Researcher: The target is a nucleotidyltransferase family protein from Bacteroidota: MIPQQAAIQHYFGSQPVQKAYLFGSQARGEATTDSDIDILVELEPMVSLFDFVRMKLQLEDLLHLSVDLVSANGLSPHVKPYIDQDKMLIYEKTAN

The starting binder is a nanobody: QVQLQESGGGLVQPGGSLRLSCAASGSVFGIQTMGWYRQPPGKQREWVATIFRHGITIYADSVKGRFAISRDNAKNTVYLQMNDLKPEDTAVYYCNAELPDGDSWGQGTQVTVSS

Computed backbone of the complex, before any changes:
């Protein structure tokens, strides 16, 4: 649970994101004040690379921290276990 | 589109070292991770190492302690330092970049470890 989780949830509510997860040092409770925030997103179909980069930059502006935004789509089987071991759901789009 | 250019391959004796480089250009801001794979002669391509944008690294068991992946964000370049090379490390080494809509691959660079 990070201090800015509500802000992240509100941001994702206006974005083409189905689910978002925290992973890495923030999810493990090992973060320092200057730690990057690692976020895994499950994107809606047809999200462009431009939209993906925009979300990363807007999150960085919102949080005043570096954001490592990772899309679950296309994630290699070698990277996925690293993320899955610690990931914590922080946003899920309601089905409406 | 992302273009990847490998360099640094060559012939080296067992126990030797090489450093591979992979320069990324194009739409680089969409890259999620970068890494190295290799294809030994007559075998399937296998994963070697991955580095996240913020510098976290993960390695295949066969190269842990001998290989080190690193990156230079200013140059959009990823490196693979290969130490204590063995004949079984002989392969074409491919740079890989993972993006939300798929992977990009380099052309490969040959590494040959032979006496």
């Amino acid at each position: 649970m990070i201090p800015q989780q509500a802000a992240i949830q509100h941001y994702f509510g206006s974005q083409p994101v189905q689910k978002a997860y925290l992973f890495g040092s923030q999810a493990r409770g090992e973060a320092t004040t200057d730690s990057d925030i690692d976020i895994l997103v499950e994107l809606e179909p047809m999200v462009s690379l431009f939209d993906f980069v925009r979300m990363k930059l807007q999150l960085e502006d919102l949080l005043h921290l570096s954001v490592d935004l990772v899309s679950a789509n296309g994630l290699s089987p070698h990277v996925k276990p690293y993320i899955d071991q610690d990931k914590m759901l922080i946003y899920e789009k309601t089905a409406n | 589109q992302v273009q990847l250019q490998e360099s640094g391959g060559g012939l080296v004796q067992p126990g030797g070292s090489l450093r591979l480089s992979c320069a990324a250009s194009g739409s680089v801001f969409g890259i999620q991770t970068m890494g190295w794979y290799r294809q030994p002669p007559g075998k399937q391509r296998e994963w070697v190492a991955t580095i996240f944008r913020h510098g976290i690294t993960i390695y295949a068991d066969s190269v842990k302690g001998r290989f080190a992946i690193s990156r230079d964000n200013a140059k959009n370049t990823v490196y693979l330092q290969m130490n204590d090379l063995k004949p079984e490390d002989t392969a074409v080494y491919y740079c890989n970049a993972e993006l939300p809509d798929g992977d990009s691959w380099g052309q490969g660079t040959q590494v040959t470890v032979s006496s």

How does it sit?

Modeller: Structures and outcomes here are computed rather than measured, with each swap's effect inferred from the predicted interface. Numbering is sequential along each chain, not an antibody scheme.

In CDR1, F29 rests on target V53, while Q32 lies against target V70 and hydrogen-bonds to the S71 backbone. In CDR2, T50, F52, I56 and I58 cover a hydrophobic patch of target F23, V79, Y82 and I83, and H54 meets the acidic target residues D36 and D68. In CDR3, E98 hydrogen-bonds to target S76, while L99, P100 and D101 gather around target L49. Framework Y37 and W47 touch target H78.

Researcher: Which word fits the binding of T50L/F52S/E98D: stronger or weaker?

Modeller: Weaker, by a large predicted margin. No reliable pose emerges, so reasons are inferences. Serine gives up the ring that covered the target's hydrophobic patch, and aspartate may be too short to reach target S76.

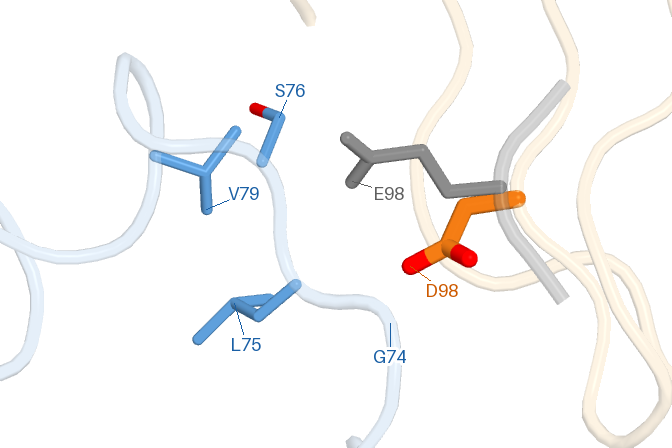
E98D laid onto the earlier pose near target S76, with the old side chain gray, the new one orange and target residues blue. Dashes in these pictures mark polar contacts in a single prediction; the text counts only contacts that most of the models share.

Researcher: Does Q32F/F52Y/P100Y raise, lower or preserve binding?

Modeller: It lowers predicted binding sharply, and the binder's placement becomes uncertain. Large rings replace Q32 and P100, which both lay against target S71, so crowding is plausible.

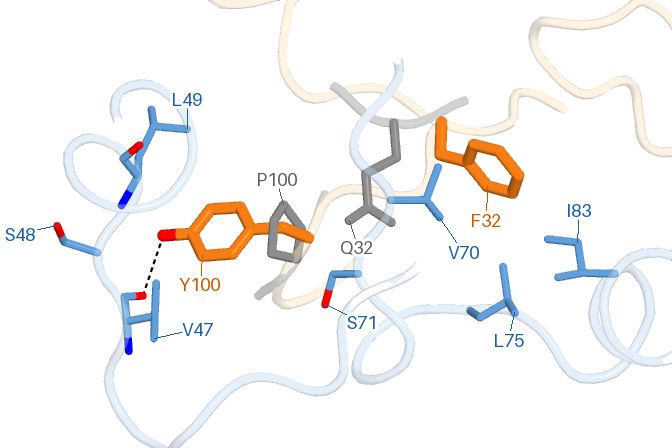
P100Y and Q32F with target L49, V70 and S71.

Researcher: Would T50N/H54N/D101Y bind more weakly or more strongly than the start?

Modeller: Probably neither; they are predicted to be roughly equal. Binder N50 still touches target V79, N54 trades a hydrogen bond with target D36 for one with D38, and Y101 bonds to the target backbone at V47 and S48. The extra bonds bring no net gain, so the start remains the working design.

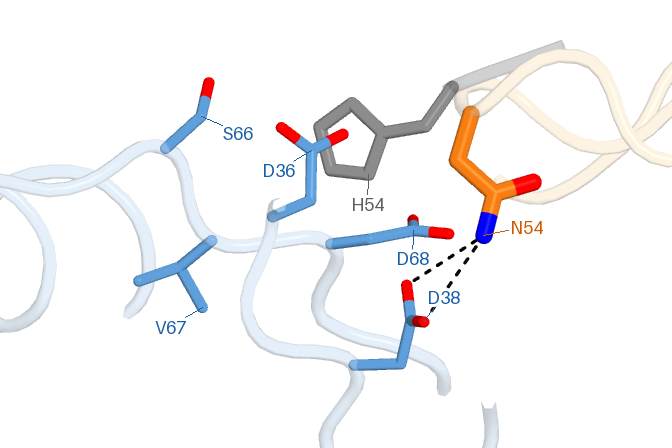
H54N with target D36, D38 and D68.

Researcher: Is F52W/H54F/D101G likely to make the binder stickier?

Modeller: No, it is predicted to be less sticky, with no dependable pose. Phenylalanine cannot make histidine's hydrogen bond to target D36, and tryptophan may be too bulky beside target V79, but neither effect is isolated.

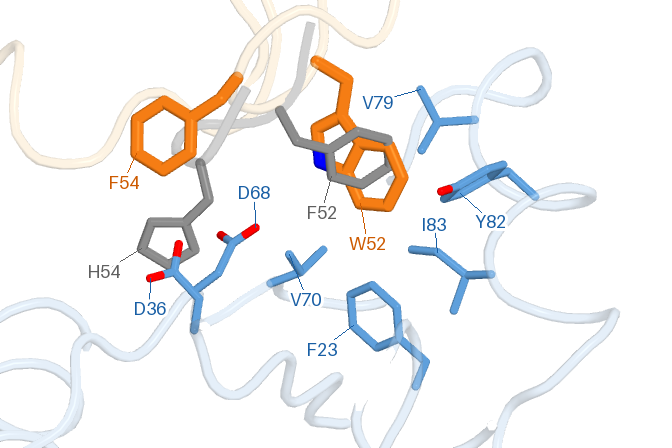
F52W and H54F with target F23, D36, V79 and Y82.

Researcher: Should F52H/L99F be adopted or avoided?

Modeller: Avoided, as modelled binding drops steeply. The pose is unresolved, though histidine brings polarity to a position facing target F23, V79 and I83, and phenylalanine may fit against target L49 less well than leucine.

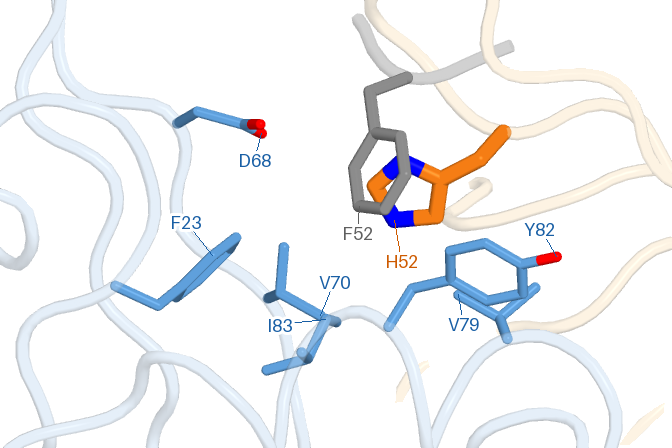
F52H with target F23, V79, Y82 and I83.

Researcher: What is your best estimate for F29W/T50A?

Modeller: It preserves binding, by this estimate. Tryptophan extends the contact with target V53 to L49 and F50, while alanine nearly loses touch with target V79. The effects may cancel, or both may be small. Neither swap is kept.

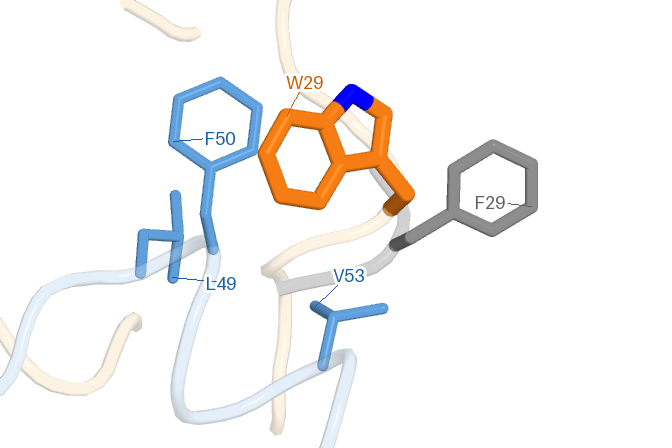
F29W with target L49, F50 and V53.

Researcher: Stronger or weaker for R53S/I58L/E98I?

Modeller: Much weaker in the prediction, without a trustworthy pose. Binder E98 hydrogen-bonded to both the backbone and side chain of target S76, which an isoleucine side chain cannot do. That makes it a reasonable suspect.

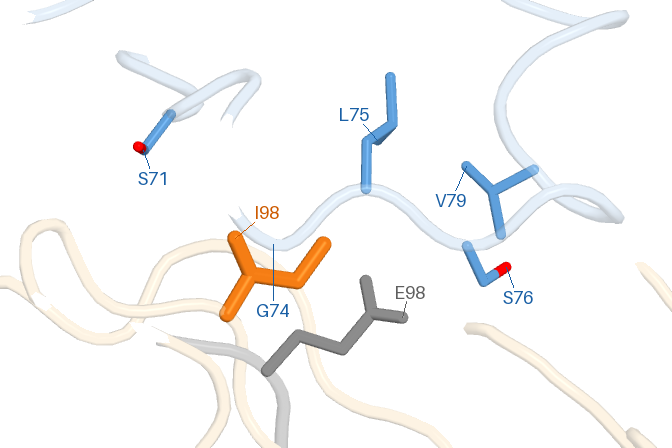
E98I with target G74, L75 and S76.

Researcher: Does R53V/I58L raise, lower or preserve binding?

Modeller: It raises predicted binding and becomes the working design. Binder L58 covers target V79 and Y82 as isoleucine did. Binder R53 only grazed target K56 and D68; valine still grazes D68, and the neighbouring binder H54 gains a backbone hydrogen bond to it. Perhaps the smaller residue lets the loop settle. Since I58L is tolerated here, the previous loss more likely came from R53S or E98I.

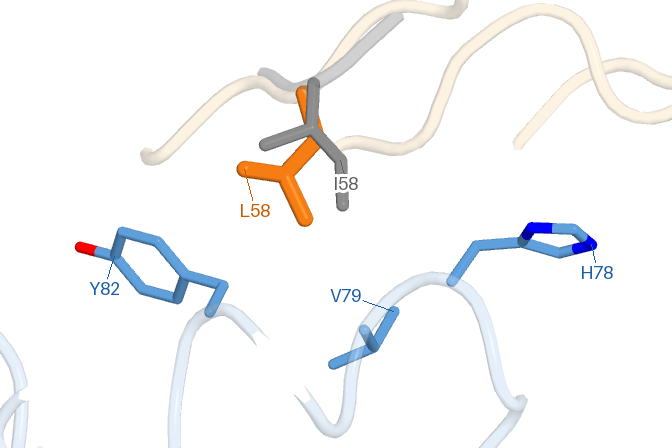
I58L with target H78, V79 and Y82.

Researcher: Would Q32N/F52L/D103G bind more weakly or more strongly than that design?

Modeller: Far more weakly, the model suggests. The shorter N32 loses the hydrogen bond to the target S71 backbone. Binder L52 touches target Y82 but gives up F23, V70, V79 and I83, and framework Y37 loses target H78. Binder position 103 had hardly any contact to lose.

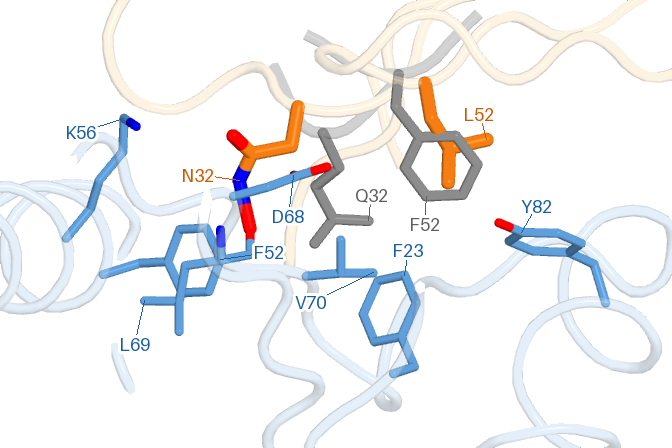
Q32N and F52L with target F23, L69, V70 and Y82.

Researcher: Is F52I/H54N/I56V likely to be stickier?

Modeller: Yes, it is predicted to be stickier, and all three swaps join the working design. Binder I52 sits on target V79 and Y82, and V56 keeps its contact with that tyrosine. Binder N54 hydrogen-bonds to target D38 and lies against D68, a sensible setting for a neutral donor. H54N also appeared in a neutral variant, so it cannot take sole credit. Evidently binder position 52 can do without a ring.

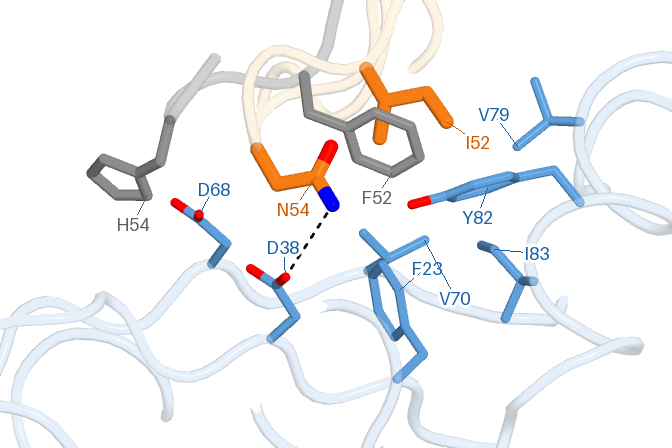
H54N and F52I with target D38, D68, V79 and Y82.

Researcher: Should Q32L/P100A be adopted or avoided?

Modeller: Avoided, because computed binding falls a long way. Leucine has no amide to bond with the target S71 backbone. Alanine keeps proline's contact with target F52 but loses L49 and S71. Either change could be responsible.

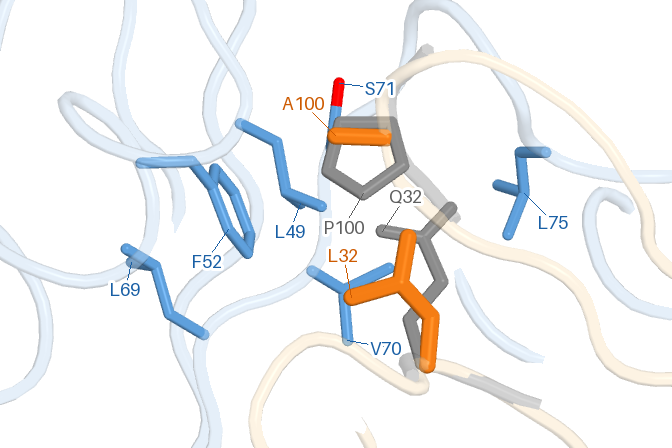
Q32L and P100A with target L49, F52 and S71.

Researcher: How would you estimate the effect of T33M/V56M/E98L?

Modeller: It greatly weakens binding, by this estimate. Binder M33 gains contact with target V79, but M56 and I52 loosen from target Y82, and L98 loses the hydrogen bond to the target S76 backbone. This again suggests that glutamate's polar tip matters.

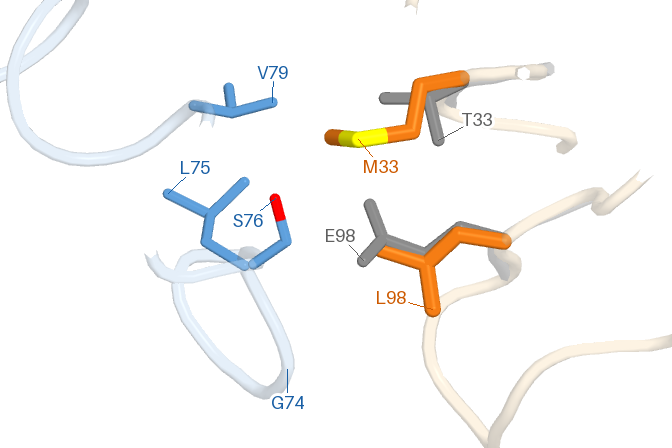
T33M and E98L with target L75, S76 and V79.

Researcher: Which describes Q32Y/P100R: stronger or weaker?

Modeller: Far weaker, as modelled. Binder R100 finds backbone hydrogen bonds at target E44 and V47, but the pose shifts. Binder Y32 lacks the bond to target S71, F29 leaves target V53, and L99 leaves target L49. The new bonds apparently do not repay those losses.

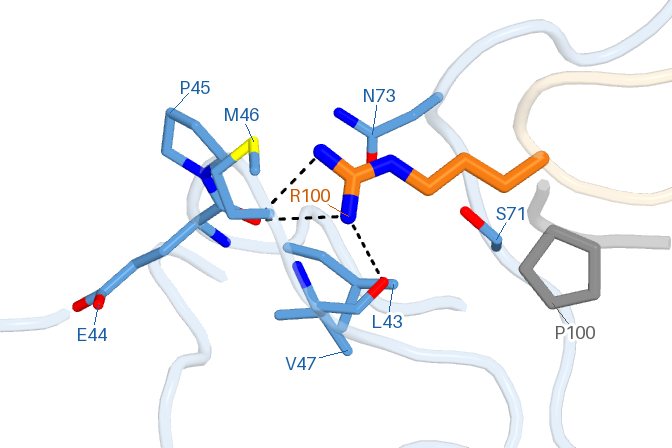
P100R with target L43, E44, V47 and N73.

Researcher: Does G30N/V53M/L58D raise, lower or preserve binding?

Modeller: It lowers predicted binding severely, leaving no clear pose. Aspartate puts a charge where leucine covered target V79 and Y82, and burying an unpaired charge is usually costly. Replacing binder G30 might also strain CDR1.

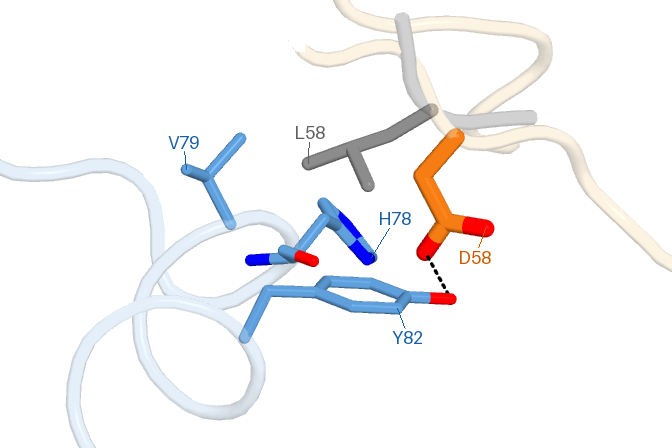
L58D with target H78, V79 and Y82.

Researcher: Would N54D/P100I/D101F bind more weakly or more strongly?

Modeller: Much more weakly, by prediction. Binder D54 replaces a hydrogen bond to target D38 with a close approach of two negative charges, a likely penalty. Binder I100 keeps proline's partners, and F101 settles on target S48 and L49, although L99 loses its contact there.

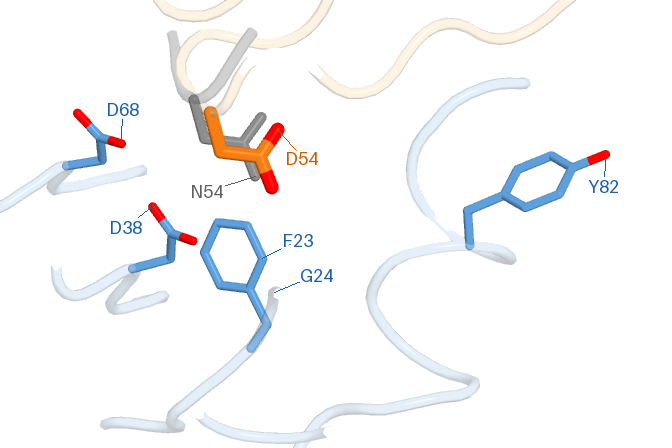
N54D with target D38 and D68.

Researcher: Is F29L/T33N/D103E likely to make it stickier?

Modeller: Yes, it is expected to be stickier, and it becomes the working design. Binder L29 keeps target V53, N33 meets target V79 more fully, and E103 makes no lasting contact. Binder E98 gains packing against target S76, while Q32 and P100 lose packing against target S71. These modest changes do not clearly explain the gain.

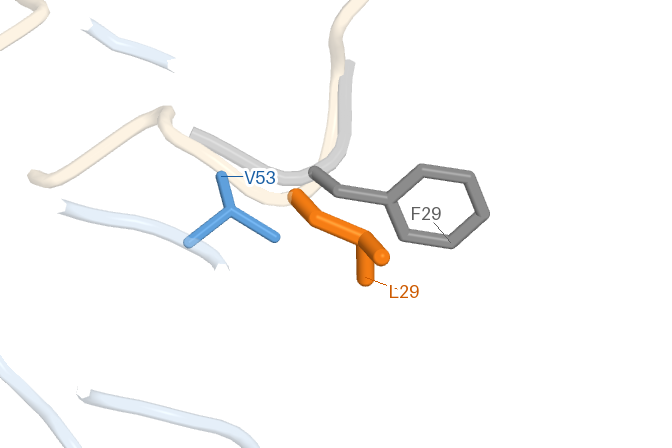
F29L with target V53.

Researcher: Should N54R/V56R be adopted or avoided?

Modeller: Avoided, with predicted binding much reduced. Binder R54 forms a salt bridge with target D36 but abandons D38 and D68, while R56 still lies on target Y82. Two long, charged side chains may cost more to confine and strip of water than the bridge returns.

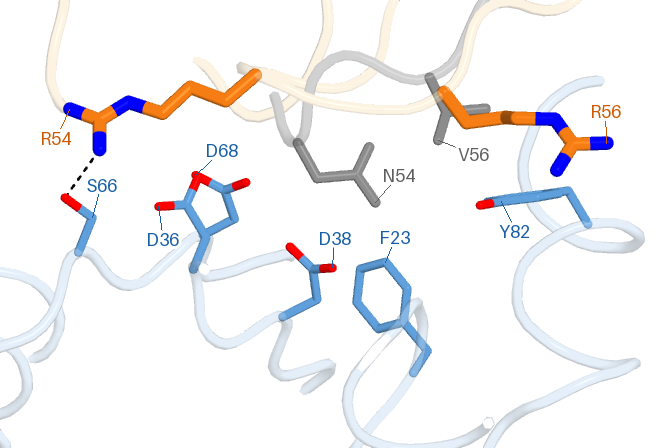
N54R and V56R with target D36, D38 and Y82.

Researcher: What is your estimate for N54H/V56I/P100V?

Modeller: It weakens binding greatly, by this estimate. Binder H54 bonds to target D68 instead of D38, I56 adds target F23, and V100 retains proline's partners. Meanwhile binder I52 loses target Y82 and E98 loses target L75. Two swaps undo part of an earlier gain, so P100V cannot be blamed alone.

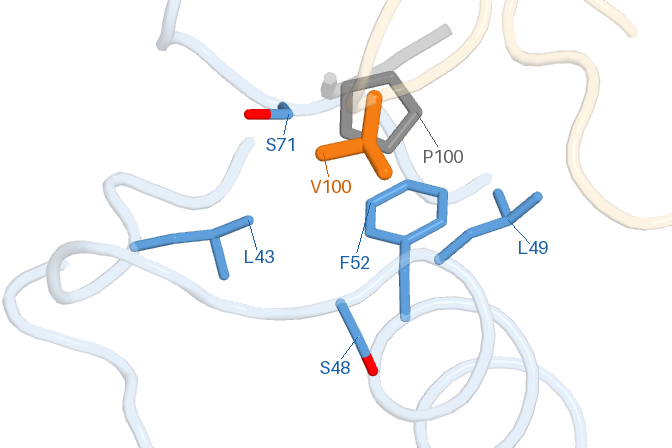
P100V with target L49, F52 and S71.

Researcher: Stronger or weaker for N33E/V53Q/D101Y?

Modeller: Weaker, in the prediction. All three add hydrogen bonds: E33 to target S76, Q53 to target K56 and the L69 backbone, and Y101 to the target E44 backbone. But binder E98 loses target L75 and S76, suggesting that the two glutamates compete for one site.

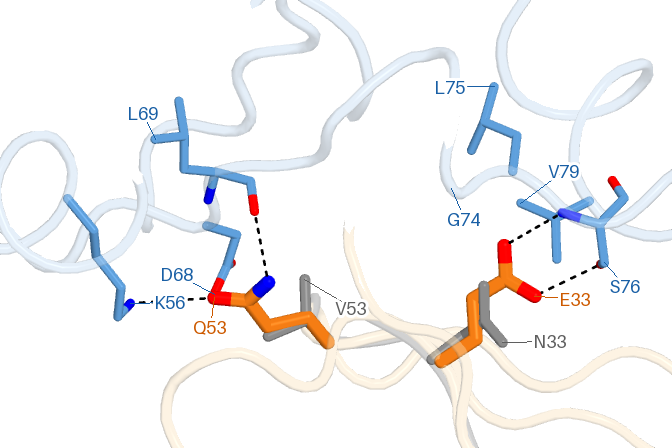
V53Q and N33E with target K56, L69, S76 and V79.

Researcher: Which design comes out best overall?

Modeller: The one carrying F29L/T33N/F52I/R53V/H54N/I56V/I58L/D103E, which has a confidently modelled interface and is predicted to bind far better than the start: QVQLQESGGGLVQPGGSLRLSCAASGSVLGIQNMGWYRQPPGKQREWVATIIVNGVTLYADSVKGRFAISRDNAKNTVYLQMNDLKPEDTAVYYCNAELPDGESWGQGTQVTVSS

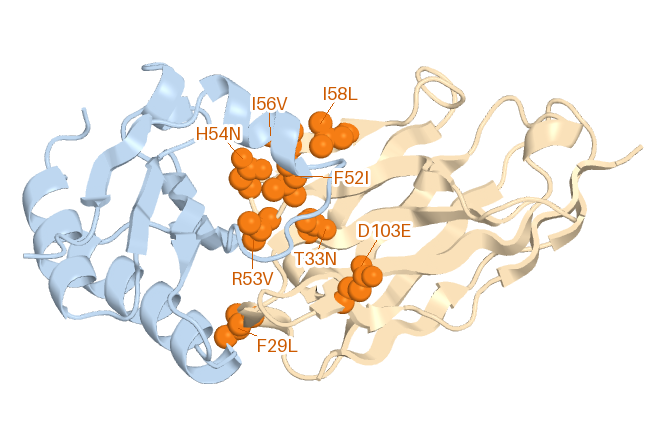
The final complex, with the target pale blue, the binder pale orange and side chains that differ from the start as orange spheres.

Researcher: What does this target want from a binder?

Modeller: The swaps came in groups, so preferences at single positions are inferred. The predictions favor compact hydrophobic side chains, binder I52, V56 and L58, over target V79 and Y82, with N33 alongside. Shape seems to matter, since leucine at 52 appeared in a much poorer variant. By the target's acidic D38 and D68, they favor a neutral donor, binder N54, next to a small residue, binder V53.

They also favor keeping binder Q32 and E98 for their hydrogen bonds to the target backbone at S71 and S76, and L99 and P100 against target L49. Every variant that changed one of those four fared far worse. Binder Y37 and W47 supply aromatic contact with target H78, though neither was varied, and position 29 appears to accept several hydrophobic residues.

The predictions discourage charge at binder positions 54, 56 and 58, bulky replacements at 32 and 100, and new hydrogen bonds that displace the existing anchors.